The target was the Microcin-D immunity protein from Gammaproteobacteria.

Target sequence: MSKKLIDFARNFIASNIDADEFADPYIAMWKAERNARQLTIDGPDVDEASSSLFCLADSYNPDVRREEYELDDNALRTGVKATLEKFNLLHNV

Starting binder sequence: SKTVTEYFNEMEKVIDELIPKIKKVGEGDEELIEEILKAAREEIEKLLADSRLYEFAKYFLMRLAKAAKDKELKEKLKEIWDEYFIENQ

Backbone model:
Amino acid sequence: MSKKLIDFARNFIASNIDADEFADPYIAMWKAERNARQLTIDGPDVDEASSSLFCLADSYNPDVRREEYELDDNALRTGVKATLEKFNLLHNV
Amino acid sequence: SKTVTEYFNEMEKVIDELIPKIKKVGEGDEELIEEILKAAREEIEKLLADSRLYEFAKYFLMRLAKAAKDKELKEKLKEIWDEYFIENQ
Repeated sequence: MSKKLIDFARNFIASNIDADEFADPYIAMWKAERNARQLTIDGPDVDEASSSLFCLADSYNPDVRREEYELDDNALRTGVKATLEKFNLLHNV
Repeated sequence: SKTVTEYFNEMEKVIDELIPKIKKVGEGDEELIEEILKAAREEIEKLLADSRLYEFAKYFLMRLAKAAKDKELKEKLKEIWDEYFIENQ
């Protein structure tokens, strides 16, 4: 896994960027890493973490009319933080 | 053994196969609805059998529900969501 994906998620958790600034760029970077076959390079835990973060980012919807299965900013933050904590990746917050 | 990325790619293939069917559902398409729901349940059960893939199962169902335009299909997909992700509270 690229450190870039994890570091970008850390910036979001640290509130250096908001959910609108996080979600779409994360999705694009994750897809680029997948296309380059780089998602597994840093081992299985980082592969799981980054791919779980993709699912969360792609489920984010800023519109207040979001569906029950979609995430607002706070739910996205909670999920991203929990994912990073699960794998001891929550550094330099 | 499969990587998480390989499971994601397999799930994405199922999504890509189901979304055109989901978008075609119209009035009276009970057989198509049941076909979609059966395939969705099968994929969700596969994903939930692996503790690494819990977020994938939620994402999979979100992708299908978001594509659905037919009211009955939307309601049945929400029932599946409630069954797997809400009723275990």

All structures and binding effects described here were predicted by computation, and none was measured.

The first variant changed the binder's glutamate 12 to lysine, and predicted binding was weaker than for the starting design. Glu12, in helix 1, had formed a salt bridge with the target's Arg34, whereas lysine found no steady partner. Reversing the charge probably cost more than was recovered by a new salt bridge between binder Lys66 and target Glu70. The starting design remained the current lead.

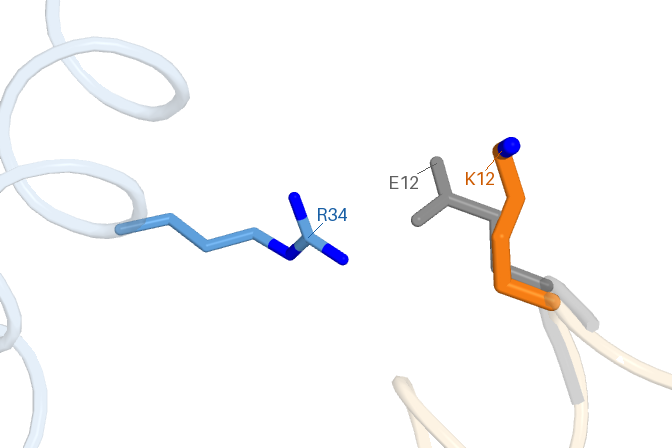
Glutamate 12 to lysine near target Arg34, with the old side chain in gray, the new one in orange and target residues in blue. Throughout, dashed lines are the polar contacts of just the one model drawn; the text follows the consensus of the predictions, so the two can differ.

Changing glutamate 12 to leucine gave a variant far inferior by the score. Leucine only grazed the target's Arg34 and had no charge with which to pair with it. The Lys66 bridge appeared again, and the contacts did not explain why leucine fared worse than lysine.

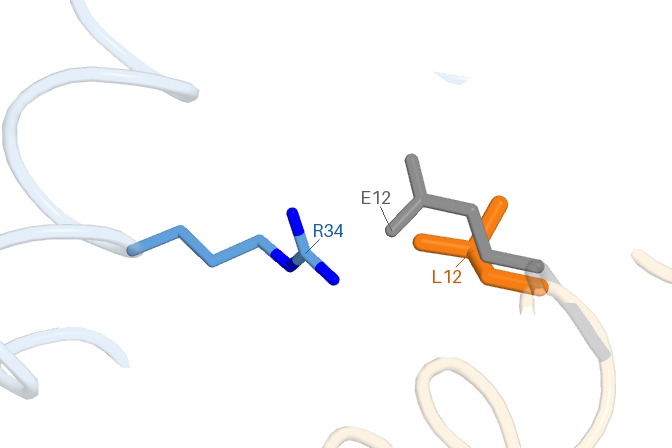
Glutamate 12 to leucine, beside target Arg34.

With phenylalanine 8 changed to valine, predicted binding was much weaker. From helix 1, the ring had rested against the target's Trp30, Phe54 and Cys55, but valine reached only Trp30. Although still hydrophobic, it was probably too small to cover this nonpolar patch.

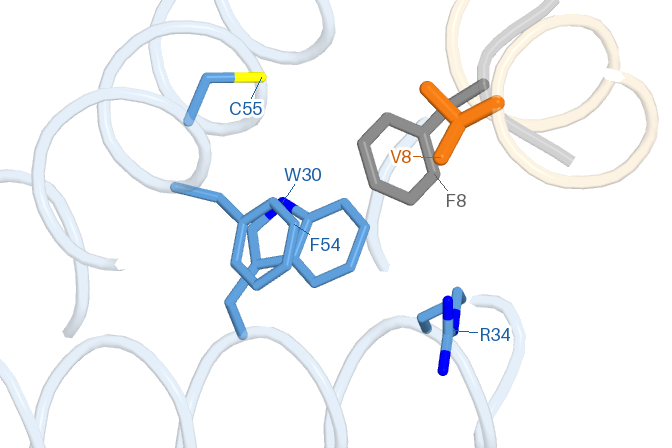
Phenylalanine 8 to valine, with target Trp30, Arg34, Phe54 and Cys55.

Substituting threonine 3 to serine left predicted binding essentially unchanged. Thr3, in the loop before helix 1, had leaned on the target's Thr40, while serine just brushed Thr40 and Asp47. The missing methyl group apparently contributed little, and the current lead stayed as it was.

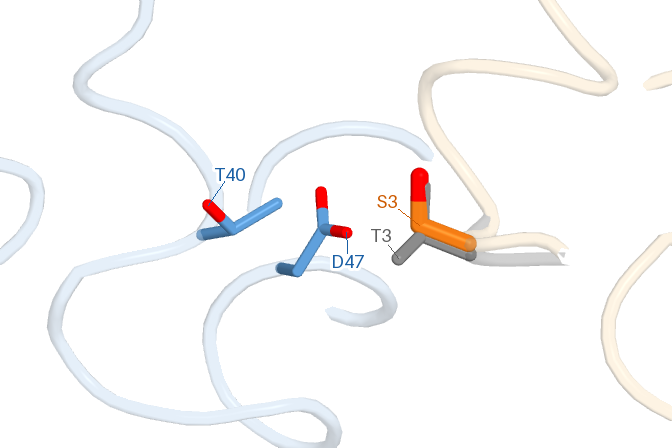
Threonine 3 to serine, near target Thr40 and Asp47.

The variant carrying asparagine 9 to lysine was about level with the current lead by the score and was not kept. This helix 1 position lost its hydrogen bond to the target's Arg34, while binder Lys66 again paired with target Glu70. The hydrogen bond seemed more dispensable than Glu12's salt bridge to the same arginine.

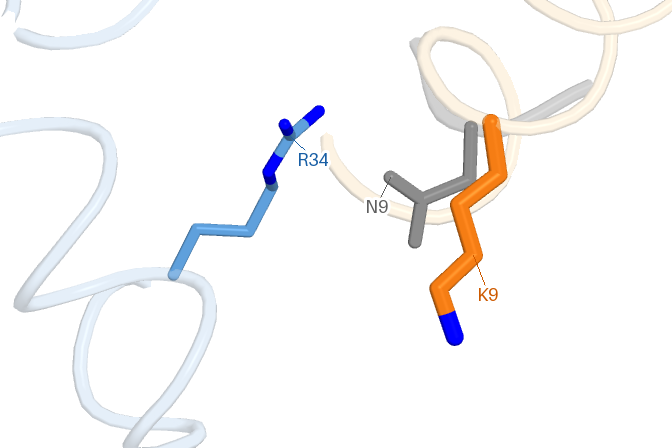
Asparagine 9 to lysine, beside target Arg34.

Tyrosine 59 to leucine, in helix 3, made predicted binding much weaker. Tyrosine had lain against the target's Phe54, Cys55 and Asp58 and hydrogen-bonded to Asp58. Leucine kept the packing with Cys55 and Asp58 but lost Phe54 and the hydrogen bond, suggesting that the site suited a large ring with a polar tip. Binder Thr5 also shifted, giving up its backbone hydrogen bond to target Asp47.

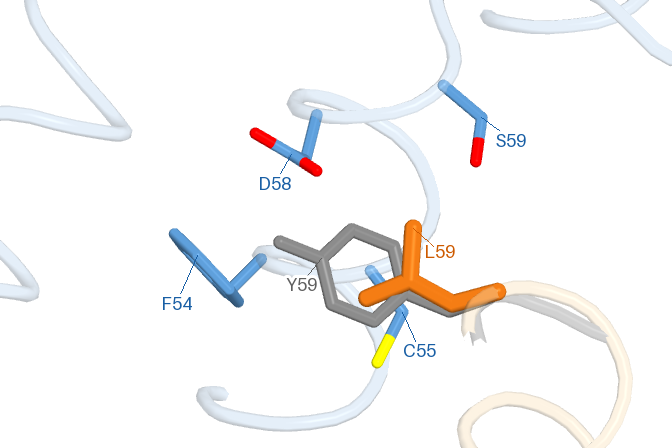
Tyrosine 59 to leucine, with target Phe54, Cys55, Asp58 and Ser59.

A variant combining phenylalanine 56 to tryptophan with aspartate 82 to asparagine was far inferior by the score. In helix 3, Phe56 had contacted the target's Ser51 and Cys55, whereas tryptophan met Ser51 and Ser52. In helix 4, asparagine removed a negative charge near target Glu68 but made no lasting contact. Binder Thr3 lost its packing and Thr5 its backbone hydrogen bond. The larger ring may have disturbed the fit, though the two effects could not be separated.

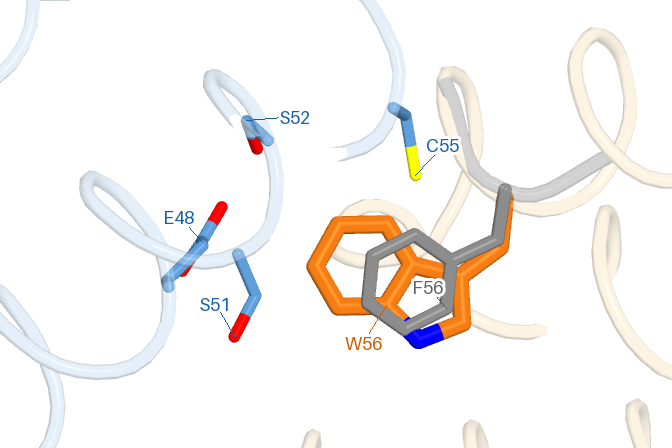
Phenylalanine 56 to tryptophan, with target Glu48, Ser51, Ser52 and Cys55.

Predicted binding was also much weaker when glutamate 12 to glutamine was paired with tyrosine 59 to arginine. Neutral glutamine lost the salt bridge to the target's Arg34. Arginine still touched target Phe54 and Cys55 and formed a salt bridge with Asp58, while Thr5's backbone bond disappeared again. The new charge pair did not rescue the combination, but arginine's own effect remained unknown.

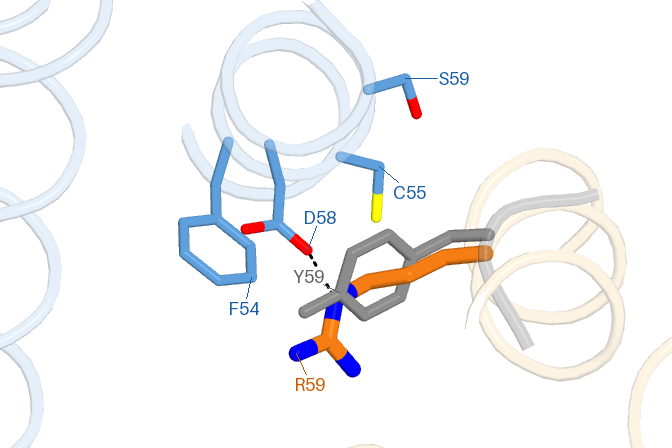
Tyrosine 59 to arginine, with target Phe54, Cys55, Asp58 and Ser59.

Phenylalanine 8 to glutamate, together with methionine 62 to phenylalanine, proved far inferior by the score. The binder could not be placed reliably on the target, so the new contacts were unknown. Phe8 had covered a nonpolar patch, and Met62, in helix 3, had rested on the target's Ser59 and Tyr69. Burying a charge at position 8 was plausibly costly, although either substitution could have contributed.

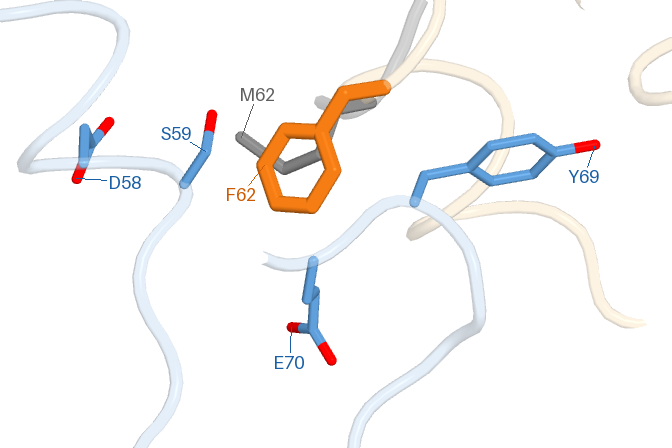
Methionine 62 to phenylalanine, with target Asp58, Ser59, Tyr69 and Glu70.

Joining phenylalanine 56 to tyrosine with methionine 62 to phenylalanine gave much weaker predicted binding. Tyr56 retained the contacts with the target's Ser51 and Cys55, and Phe62 added Glu70 to methionine's partners. Thr5's backbone bond to target Asp47 was lost, perhaps because the bulkier side chains shifted the binder, but the local contacts offered no clear explanation.

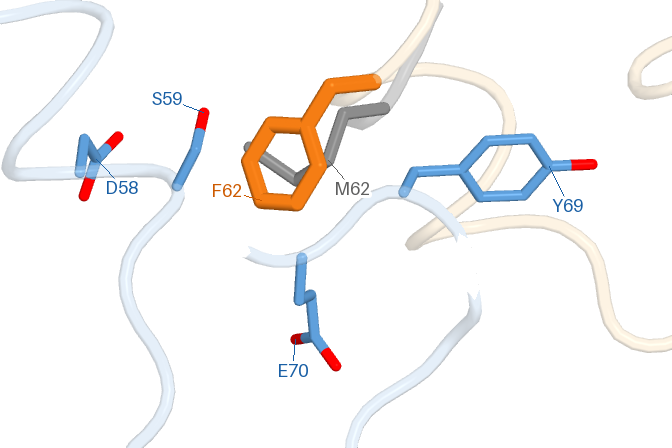
Methionine 62 to phenylalanine, shown against target Asp58, Ser59, Tyr69 and Glu70.

Glutamate 55 to glycine made no appreciable difference by the score and was not carried forward. In helix 3, glutamate had touched the target's Ser52, while glycine made only glancing contact with Cys55. Binder Val4 gained a backbone hydrogen bond to target Asp47, and the Lys66 bridge returned. The glutamate side chain seemed to offer little here.

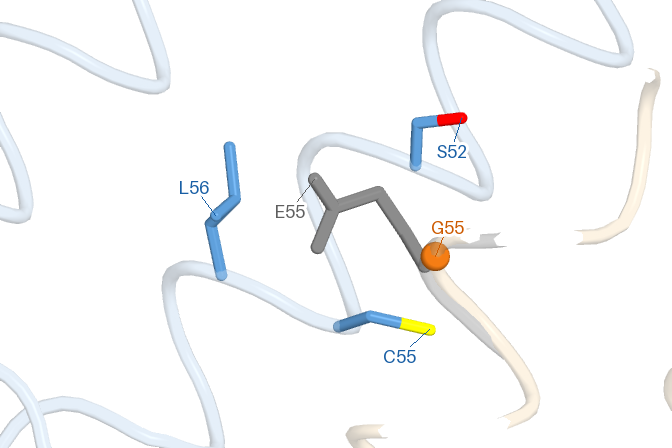
Glutamate 55 to glycine, near target Ser52, Cys55 and Leu56.

The variant with glutamate 55 to isoleucine and glutamate 87 to asparagine was superior by the score and became the current lead. Isoleucine kept the contact with the target's Ser52 and added Leu56, a natural partner for a hydrophobic side chain. Loop position 87 had no steady target contact before or after. The added packing was a plausible cause, but neither substitution was tested alone, and both removed negative charge from a binder facing an acidic surface.

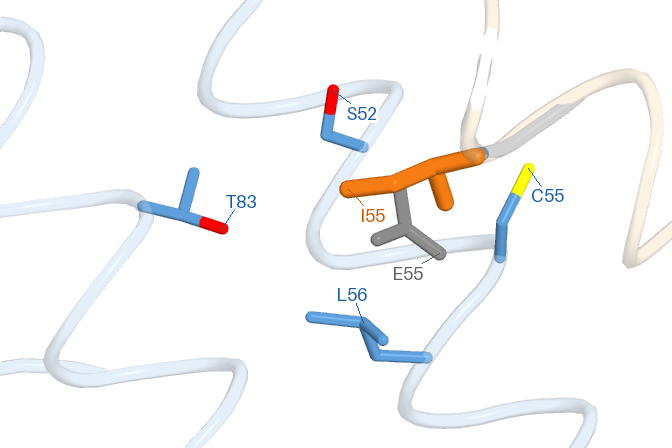
Glutamate 55 to isoleucine, with target Ser52, Cys55, Leu56 and Thr83.

On this background, aspartate 82 to arginine made predicted binding stronger. Aspartate had placed a like charge near the target's Glu68, whereas arginine lay against Glu68 and formed a salt bridge with it. Along helix 4, binder Lys78 moved its salt bridge from Glu68 to Glu67 and packed against target Tyr69, to which binder Lys74 now hydrogen-bonded. Turning repulsion into attraction probably settled the helix against this acidic loop. The variant became the current lead, with all three substitutions.

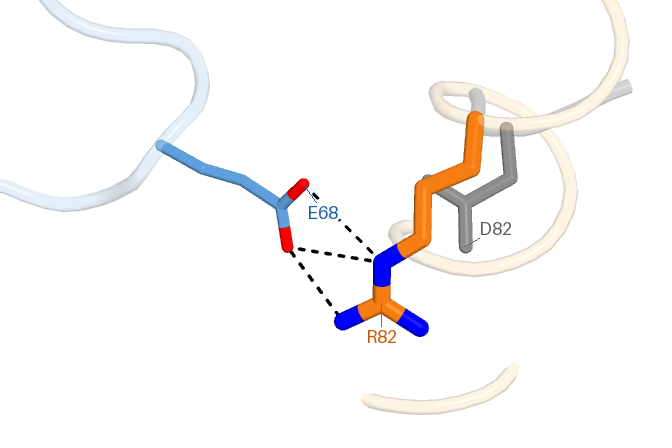
Aspartate 82 to arginine, beside target Glu68.

Lysine 74 to arginine plus arginine 82 to isoleucine was inferior to the new lead by the score. Neither replacement held a steady contact, so the hydrogen bond to the target's Tyr69 and the salt bridge to Glu68 both vanished. Binder Lys78 and Trp81 also lost contacts with that loop. This fitted a role for positive charge at position 82, without isolating it.

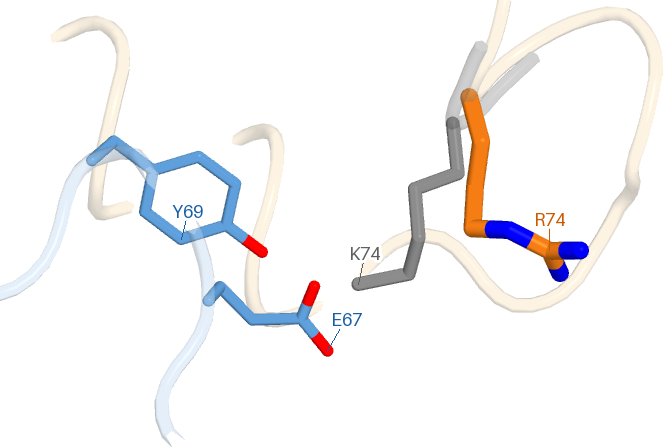
Lysine 74 to arginine, near target Glu67 and Tyr69.

Much weaker predicted binding followed glutamate 12 to isoleucine combined with arginine 63 to phenylalanine. Isoleucine gave up the salt bridge to the target's Arg34. Arg63, in helix 3, had only skimmed target Asp58, and phenylalanine made no stable contact. Binder Tyr59 also slipped off target Phe54. The result matched the earlier losses at position 12, although both substitutions may have mattered.

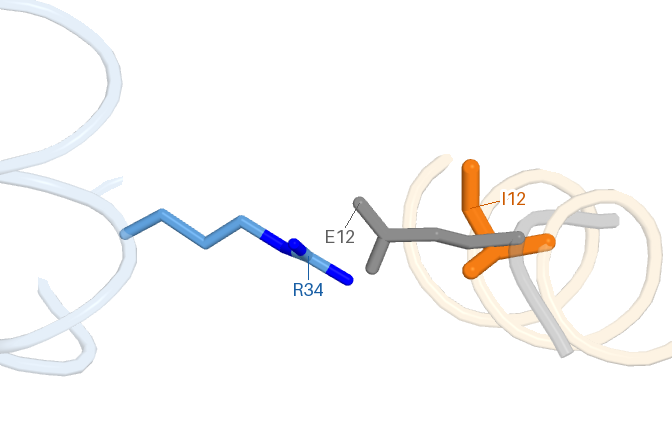
Glutamate 12 to isoleucine, beside target Arg34.

Valine 4 to asparagine and phenylalanine 8 to glutamine, both in helix 1, together gave weaker predicted binding. Asparagine kept valine's contact with the target's Glu48, and both new residues hydrogen-bonded to Ser51. However, Gln8 retained only Trp30 of the nonpolar patch, and Thr5's backbone bond and Glu12's salt bridge were lost. The new hydrogen bonds apparently could not repay those losses.

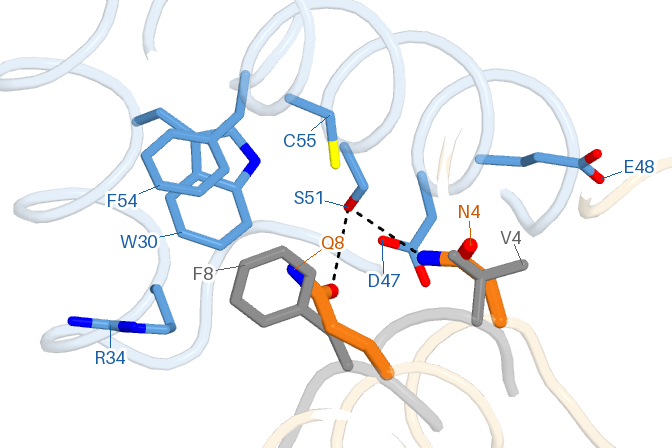
Phenylalanine 8 to glutamine and valine 4 to asparagine, with target Trp30, Arg34, Asp47, Glu48, Ser51, Phe54 and Cys55.

Changing alanine 65 to phenylalanine, in helix 3, produced a variant inferior by the score. The ring kept alanine's contact with the target's Tyr69 and added Glu67, but binder Lys74 lost its hydrogen bond to Tyr69, and Lys78 lost its hold on Glu67 and Tyr69. The extra bulk probably crowded these lysines away.

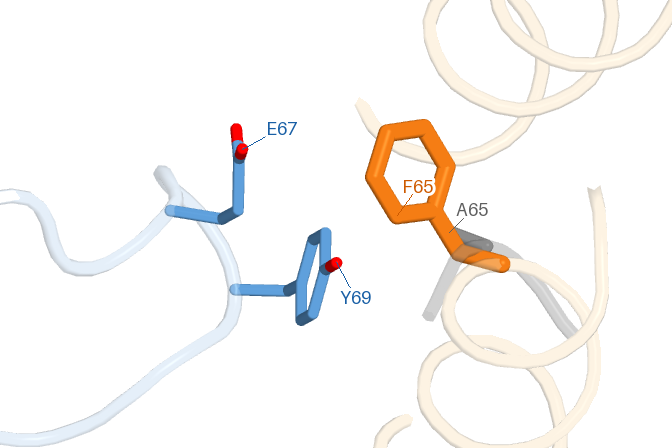
Alanine 65 to phenylalanine, with target Glu67 and Tyr69.

The best design overall therefore carried glutamate 55 to isoleucine, aspartate 82 to arginine and glutamate 87 to asparagine. It was far superior to the starting design by the score, and its interface was predicted with confidence.

Final binder sequence: SKTVTEYFNEMEKVIDELIPKIKKVGEGDEELIEEILKAAREEIEKLLADSRLYIFAKYFLMRLAKAAKDKELKEKLKEIWREYFINNQ

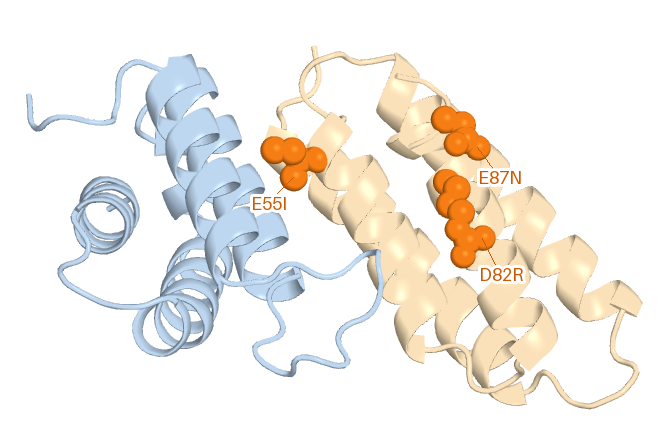
The whole final complex, with the target in pale blue, the binder in pale orange and side chains that differ from the start as orange spheres.

The predictions favored a binder with a large hydrophobic ring at position 8, covering the target's Trp30, Phe54 and Cys55, and tyrosine at 59, packing alongside and hydrogen-bonding to target Asp58. They also favored complementary charges: glutamate at 12 facing the target's Arg34, and arginine at 82 facing its Glu68, supported by binder Lys74, Lys78 and Trp81 along the same loop. Isoleucine at 55 suited target Leu56, though it was only tested with asparagine at 87. Binder positions 3 and 9 tolerated the changes tried, while Thr5's backbone bond to target Asp47 was missing from several poorer variants.

The changes to avoid, by these predictions, were removing the negative charge at binder position 12, shrinking residue 8 or 59, placing an acid opposite target Glu68, and putting a bulky residue at 65. Polar residues at 8 and larger ones at 56 or 62 also fared poorly, but only in paired substitutions, so those cautions were less certain.